# Design review: a nanobody against arsenate reductase

The starting design was a nanobody (VHH) modelled against a helix and neighboring strand of arsenate reductase from Pseudomonadota.

Target sequence: MSTVKIYGIKACDTMKKALTWLESHDIDFEFHDYKKTPIDEQSLEDWLSQVPWDELINKRGTTWRKLSDEDKSDIDNAKAIRLIQSNNSMIKRPVLKIDNQIHLGFKADSYAHLFETND

Starting nanobody: QVQLVESGGGLVQAGGSLRLSCAASGFTDDLDPSHWYRQAPGKEREWVAAIWFYDGRTHYADSVKGRFTISRDNAKNTVYLQMNSLKPEDTAVYYCNVREYYTGGPPKKYWGQGTQVTVSA

Computed backbone of the complex, before any changes:
Amino acid sequence: MSTVKIYGIKACDTMKKALTWLESHDIDFEFHDYKKTPIDEQSLEDWLSQVPWDELINKRGTTWRKLSDEDKSDIDNAKAIRLIQSNNSMIKRPVLKIDNQIHLGFKADSYAHLFETND
Amino acid sequence: QVQLVESGGGLVQAGGSLRLSCAASGFTDDLDPSHWYRQAPGKEREWVAAIWFYDGRTHYADSVKGRFTISRDNAKNTVYLQMNSLKPEDTAVYYCNVREYYTGGPPKKYWGQGTQVTVSA
Repeated sequence: MSTVKIYGIKACDTMKKALTWLESHDIDFEFHDYKKTPIDEQSLEDWLSQVPWDELINKRGTTWRKLSDEDKSDIDNAKAIRLIQSNNSMIKRPVLKIDNQIHLGFKADSYAHLFETND
Repeated sequence: QVQLVESGGGLVQAGGSLRLSCAASGFTDDLDPSHWYRQAPGKEREWVAAIWFYDGRTHYADSVKGRFTISRDNAKNTVYLQMNSLKPEDTAVYYCNVREYYTGGPPKKYWGQGTQVTVSA
């Protein structure tokens, strides 16, 4: 059986679309709210082994824009983890984890493909 | 404790309209979104519509889009499903449902007891 977890911030529009999609298709899942519980370092290390840091960080948000020039310079995975742990709202949402593989953002077509192949 | 009571079902001819209500008690700000589901005899329960109350975002199953409208009345703490252009295929028990999201676990689900809708040809 696949383990499904979805991470994000409940108030986000894209997150609400993803949650509604999962609920409407009777997908069992666990929910993680970045605002209630910070994501742990081990999870961030695992995610950054699958995607580049600049795909995981939401550079279009105000949290990123408020960073100093020094904070934005010379980012590697270790620095990205420190930045994210200081400001979990910088993580793109949702992050959908099926077993060990993560998927960023929400598109209905992409979710339909992911869960149809799990039947 | 959260309690949901559906009403407004009944017998109607095809092409007719009904408005279902889901009255909630014990409702808190954490209980969002609200959903309607339906279950026809011998079939699996299917999702119909959802409303995210605080931003007004609504979602519909393709089979009801354009015919059904979900809404909520703050003053009465009630969710509605306006069903127009009803078809015999809409015959089912209709259930309202609300979600409560907790970090680290599956969403908690609260169900009503259902209201019967029967659409005659």

Numbering runs sequentially along each chain, not by an antibody scheme. All structures and binding outcomes here were computed, and none was measured.

CDR2 lay against the target helix, around Asp13, Lys16, Leu19 and Thr20. CDR3 reached target Glu23 and ran along the strand from Phe29 to Asp33, while CDR1 and the framework added contacts at the edges. Each candidate was made from, and compared with, the parent, meaning the best design up to that point.

## 1. D30W and W52Y

Binder Asp30 grazed target Lys10, while Trp52 packed against target Lys10, Lys16 and Leu19 and hydrogen-bonded to Thr20. The candidate was a far poorer predicted binder, with no reliable pose. The smaller ring may have cost packing, but the changes could not be separated.

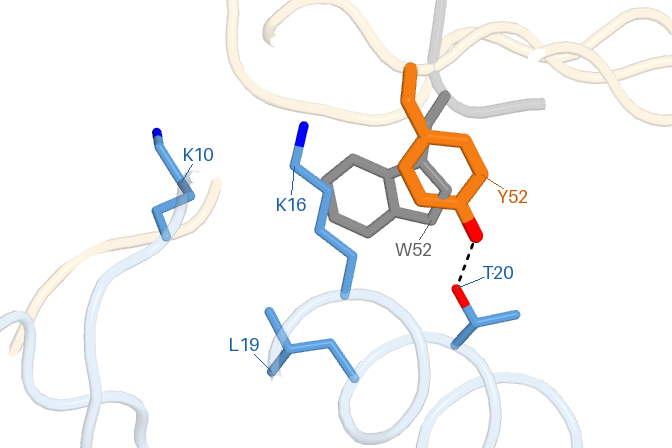
W52Y beside target Lys10, Lys16, Leu19 and Thr20, with the old side chain gray, the new one orange and target residues blue. In every panel, a dashed line is a polar contact in that particular model; the text counts only contacts that most of the models share.

## 2. P106R

Binder Pro106 lightly touched target Phe29 and Glu30. Predicted binding was essentially unchanged, and the parent stayed. Arginine only brushed those residues and target Asp28, forming no salt bridge despite the nearby acids.

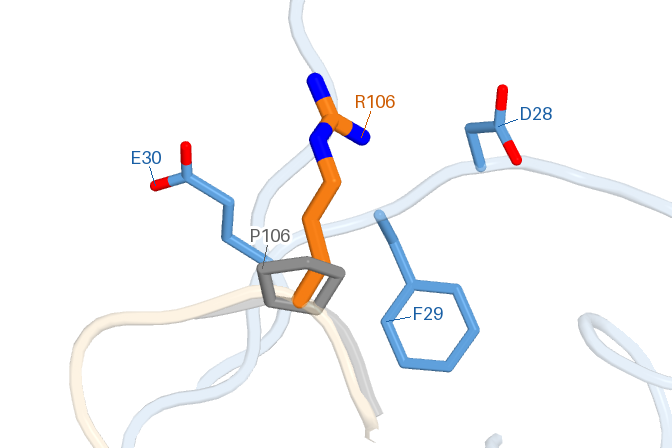
P106R with target Asp28, Phe29 and Glu30.

## 3. R99E

Binder Arg99 packed against target Glu23 and formed a salt bridge with it. Reversing the charge was predicted to diminish binding sharply. No dependable pose emerged, probably because an attraction had become a repulsion.

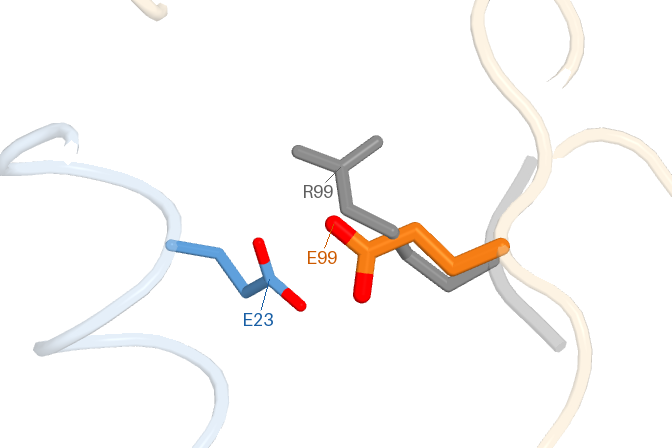
R99E, overlaid on the parent's pose, near target Glu23.

## 4. P107L

Binder Pro107 rested against target Phe29. Leucine was computed to be highly unfavorable, leaving the binding mode uncertain. Since both residues are nonpolar, proline's compact shape or its restraint on the loop may have mattered.

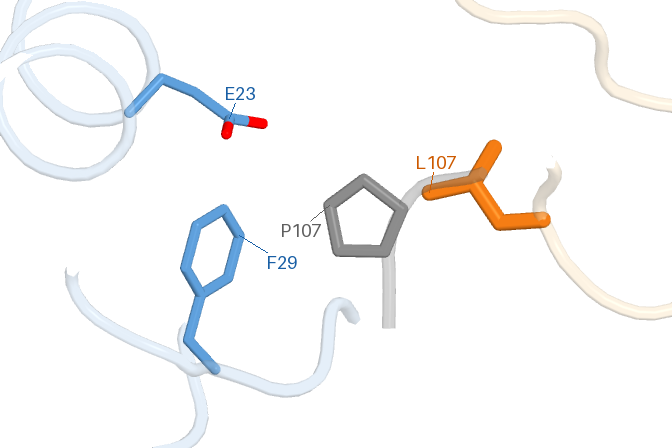
P107L, overlaid on the parent's pose, with target Glu23 and Phe29.

## 5. R99Q and K109H

Binder Arg99 paired with target Glu23, which Lys109 barely reached. Together the changes were predicted to destabilize the complex severely, and no pose was trustworthy. Losing the Arg99 salt bridge would fit candidate 3, though K109H may have contributed.

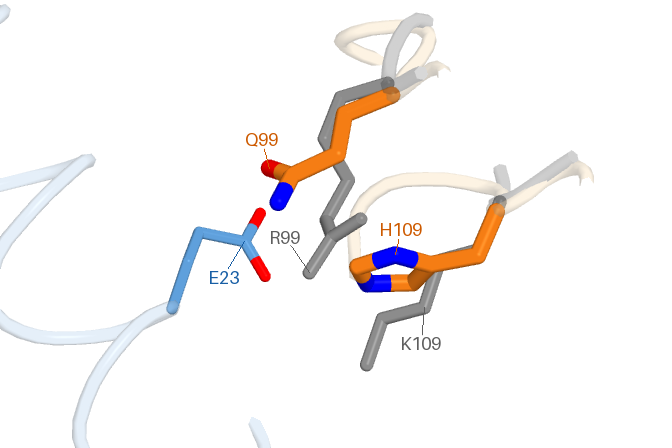
R99Q and K109H, overlaid on the parent's pose, near target Glu23.

## 6. G104F and G105S

Both binder glycines made backbone hydrogen bonds with target Phe31. This was a much poorer predicted binder, without a settled pose. Side chains may have crowded the strand or prevented a backbone conformation that glycine allows.

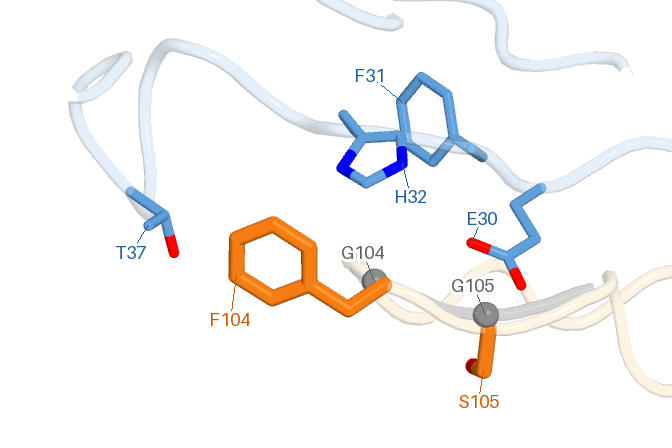
G104F and G105S with target Glu30, Phe31, His32 and Thr37.

## 7. T103H

Binder Thr103 packed on target His32 and hydrogen-bonded to the backbone of Asp33. Histidine was predicted to diminish binding greatly and gave no reliable pose. Its ring probably could not reproduce the fit of threonine's short, hydroxyl-bearing side chain.

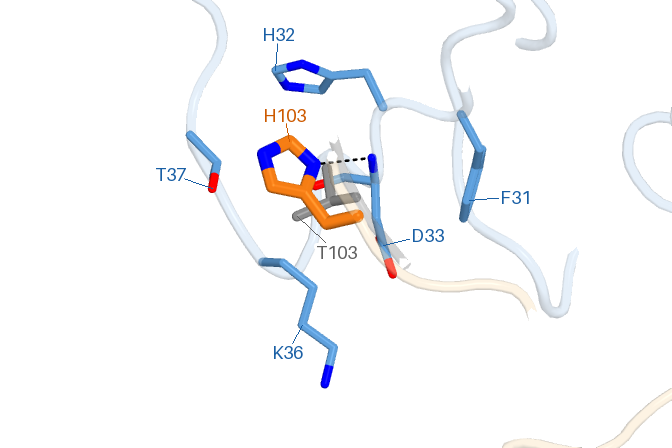
T103H among target Phe31, His32, Asp33, Lys36 and Thr37.

## 8. Y54D

Binder Tyr54 had no consistent contact with the target. The change was predicted to boost binding, and this candidate became the parent. Asp54 formed a salt bridge with target Lys16, which likely turned an idle position into a useful one.

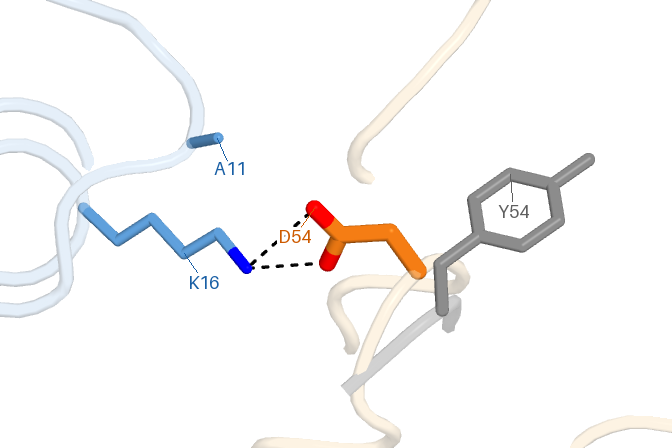
Y54D near target Ala11 and Lys16.

## 9. K108R

Binder Lys108 made no lasting target contact. The swap was computed to be neutral and was not kept. Arginine preserved the charge and likewise found no partner.

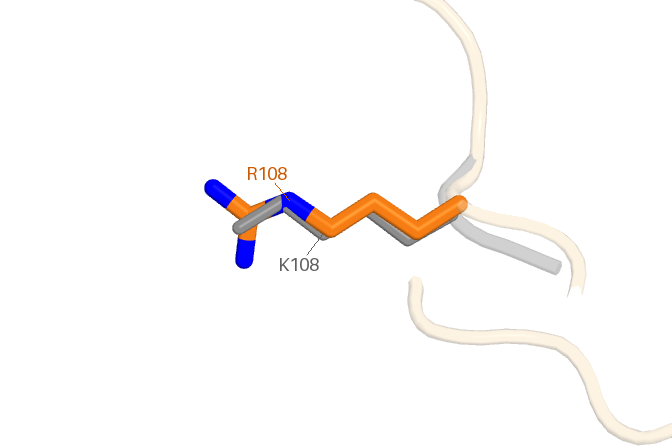
K108R, with no target residue close enough to draw.

## 10. T103I

In this parent, binder Thr103 packed on target His32 and Thr37 and hydrogen-bonded to the Asp33 backbone. Isoleucine made a poorer predicted binder. It packed on target Lys36 and Thr37 but lost the His32 contact and the hydrogen bond, suggesting that nonpolar bulk could not replace the hydroxyl.

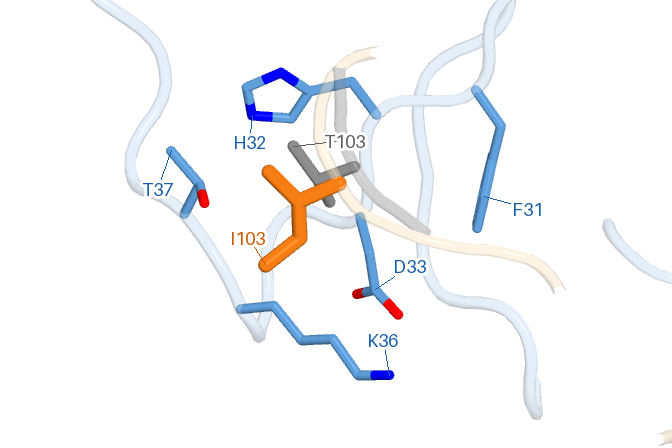
T103I among target Phe31, His32, Asp33, Lys36 and Thr37.

## 11. W52Y and T103G

Binder Trp52 contacted target Lys10, Lys16, Leu19 and Thr20, while Thr103 engaged target His32, Asp33 and Thr37. The pair was computed to be unfavorable. Tyr52 kept Lys16 and Thr20, adding a hydrogen bond to the Lys16 backbone, but lost Lys10 and Leu19. Gly103 only grazed target Phe31 and Asp33. Gains elsewhere, including a salt bridge from binder Asp32 to target Lys10, apparently did not compensate.

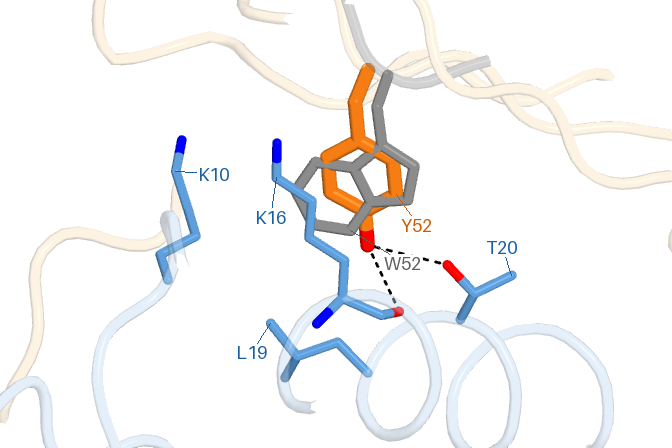
W52Y with target Lys10, Lys16, Leu19 and Thr20.

## 12. R57L and K109D

Binder Arg57 formed a salt bridge with target Asp13, though close to the like-charged Lys17, and binder Lys109 brushed target Glu23. The changes were predicted to destabilize the complex markedly. Leu57 packed on target Lys16, and Asp109 made no steady contact. Binder His35 gained a hydrogen bond to Glu23, but Gly105 lost its bond to target Phe31. Removing positive charge near target acids may have hurt at either position.

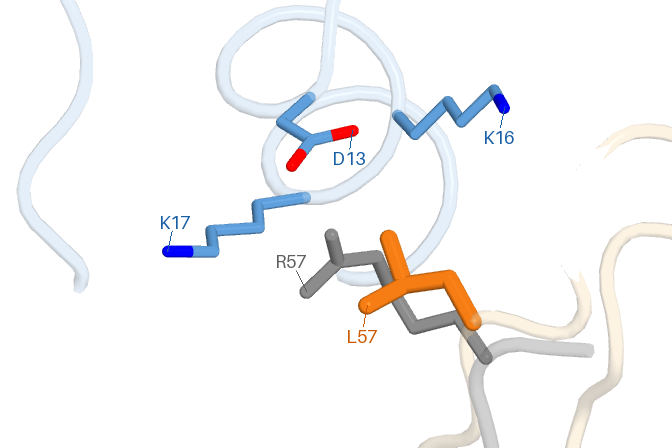
R57L near target Asp13, Lys16 and Lys17.

## 13. W52N and G105Y

Binder Trp52 covered target Lys10, Lys16, Leu19 and Thr20, and Gly105 paired with the backbone of target Phe31. Predicted binding was greatly diminished, with no credible pose. Lost aromatic packing, crowding at the strand, or both could account for it.

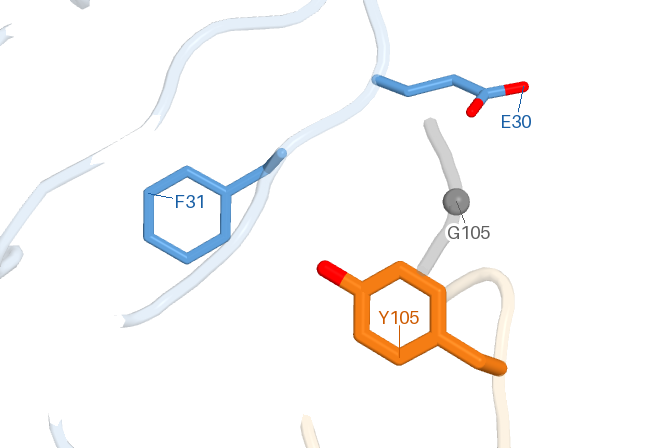
G105Y, overlaid on the parent's pose, beside target Glu30 and Phe31.

## 14. S34A and P106R

Binder Ser34 had no steady target contact, and Pro106 skimmed target Phe29 and Glu30. This candidate was a better predicted binder and became the parent. Ala34 remained out of contact, while Arg106 packed on target Asp28 and Glu30 and formed a salt bridge with Asp28. P106R alone had been neutral in candidate 2, before Y54D, so credit belongs to the pair in this background.

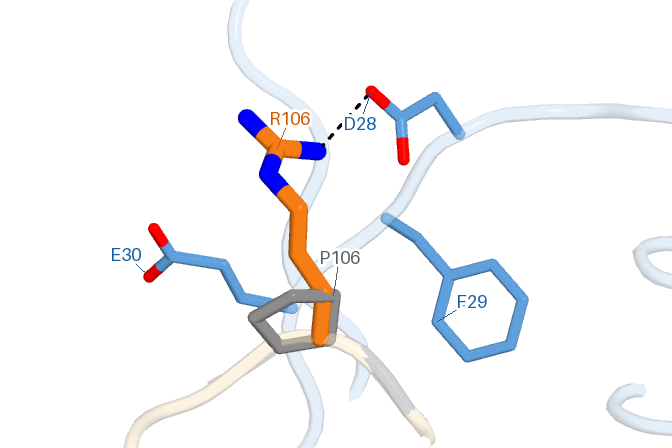
P106R with target Asp28, Phe29 and Glu30.

## 15. D30W and Y101I

Binder Asp30 grazed target Lys10. Tyr101 packed against target Lys10, Leu19, Phe29 and Phe31 and hydrogen-bonded to Glu23. The combination was computed to be strongly unfavorable. Ile101 barely reached Lys10, Trp30 had no steady contact, and binder Asp32 and Thr103 also lost contacts. Losing tyrosine's ring and hydroxyl was a plausible cause, although D30W was also present in candidate 1.

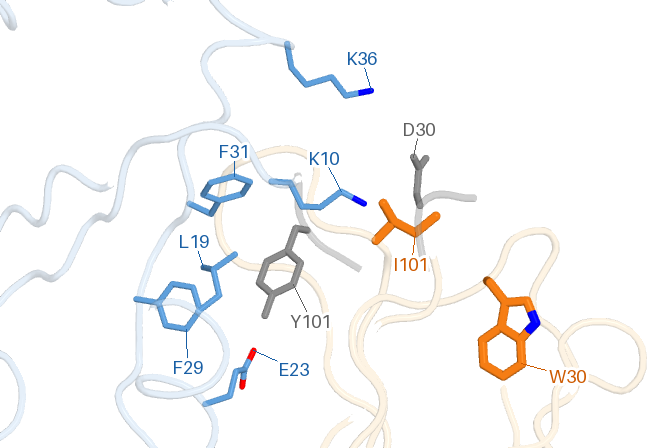
Y101I and D30W with target Lys10, Leu19, Glu23, Phe29, Phe31 and Lys36.

## 16. R57H and R106Q

Binder Arg57 and Arg106 formed salt bridges with target Asp13 and Asp28, respectively. Predicted binding held about level, and the parent was retained. His57 hydrogen-bonded to Asp13, Gln106 only brushed target Asp28, Phe29 and Glu30, and binder Asp55 lay near the like-charged Asp13. Neither salt bridge appeared indispensable.

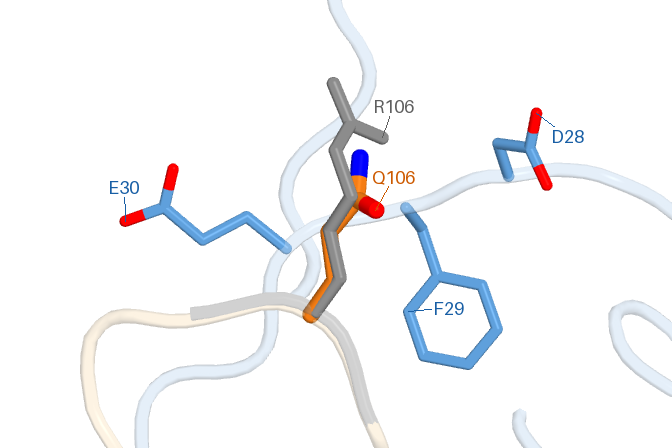
R106Q with target Asp28, Phe29 and Glu30.

## 17. P33N and D54Y

Binder Pro33 had no consistent target contact, while Asp54 paired with target Lys16. The result was a far poorer predicted binder with no dependable pose. The reversion removed that salt bridge, but earlier designs had held a pose with Tyr54, so Pro33 may also have helped shape CDR1.

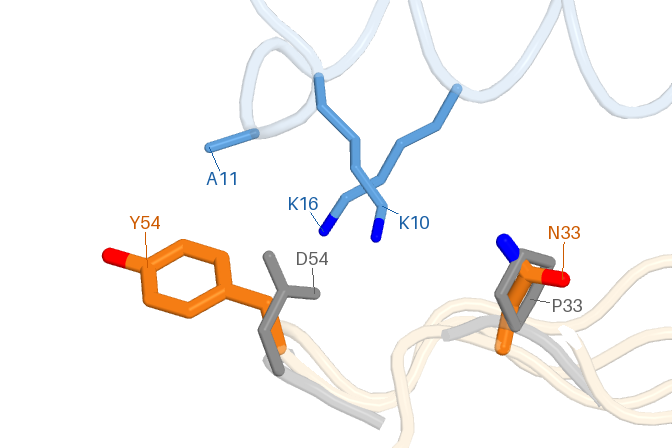
D54Y and P33N, overlaid on the parent's pose, with target Lys10, Ala11 and Lys16.

## 18. Y102G and R106N

Binder Tyr102 barely touched target Phe31, and Arg106 engaged target Asp28 and Glu30. The computed effect was negligible, so the parent stood. Gly102 grazed target Phe31 and Lys36, Asn106 hydrogen-bonded to the target Phe29 backbone, and binder Lys109 took up a salt bridge with Asp28. These gains may have offset contacts lost by binder Asp32 and Thr103.

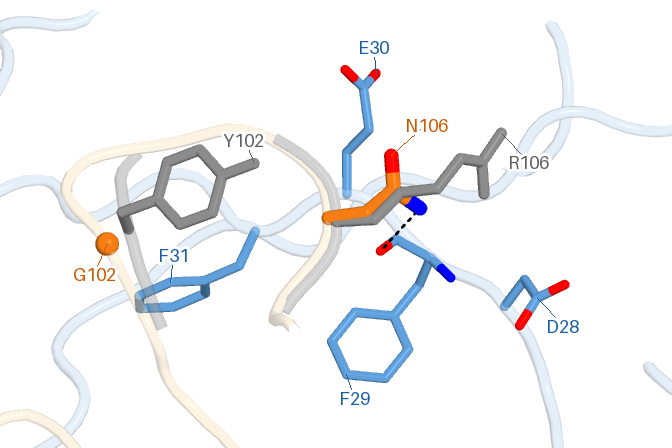
R106N and Y102G with target Asp28, Phe29, Glu30 and Phe31.

## The best design

Candidate 14, carrying S34A, Y54D and P106R, was best overall. It was a far better predicted binder than the start, with moderate confidence in its modelled interface.

Final nanobody: QVQLVESGGGLVQAGGSLRLSCAASGFTDDLDPAHWYRQAPGKEREWVAAIWFDDGRTHYADSVKGRFTISRDNAKNTVYLQMNSLKPEDTAVYYCNVREYYTGGRPKKYWGQGTQVTVSA

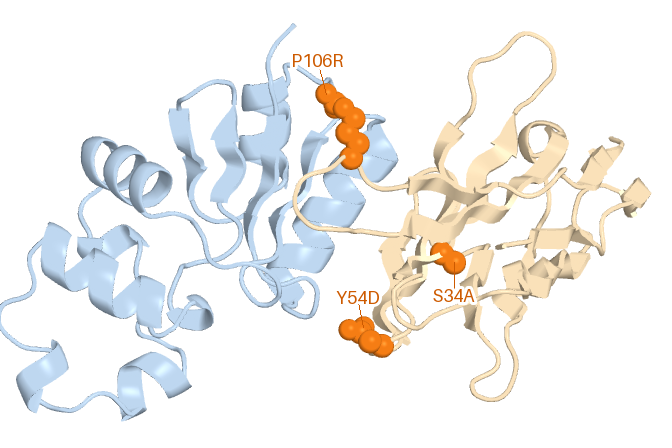
The final complex, with the target pale blue, the binder pale orange and side chains that differ from the start as orange spheres.

## What the predictions favor

Along the target helix, the predictions favored complementary charges: binder Arg99 opposite Glu23, and binder Asp54 alongside Asp55 at Lys16. Binder position 57 appeared to suit a polar partner for target Asp13, either arginine or histidine. The best design also kept large aromatics, Trp52 and Tyr101, against target Lys10 and Leu19, with Tyr101 extending to Phe29 and Phe31. Neither was changed alone, so their importance is inferred.

Along the target strand, the predictions favored small residues: binder Thr103 with its hydroxyl, Gly104 and Gly105 pairing with the Phe31 backbone, and Pro107 against Phe29. Binder positions 102, 106 and 108 appeared more tolerant. Arg106 could reach target Asp28, but its predicted benefit appeared only alongside Ala34 and Asp54.

The predictions argued against removing the positive charge at binder position 99, shrinking the central aromatics, replacing Thr103 or Pro107, and adding side chains to the paired glycines.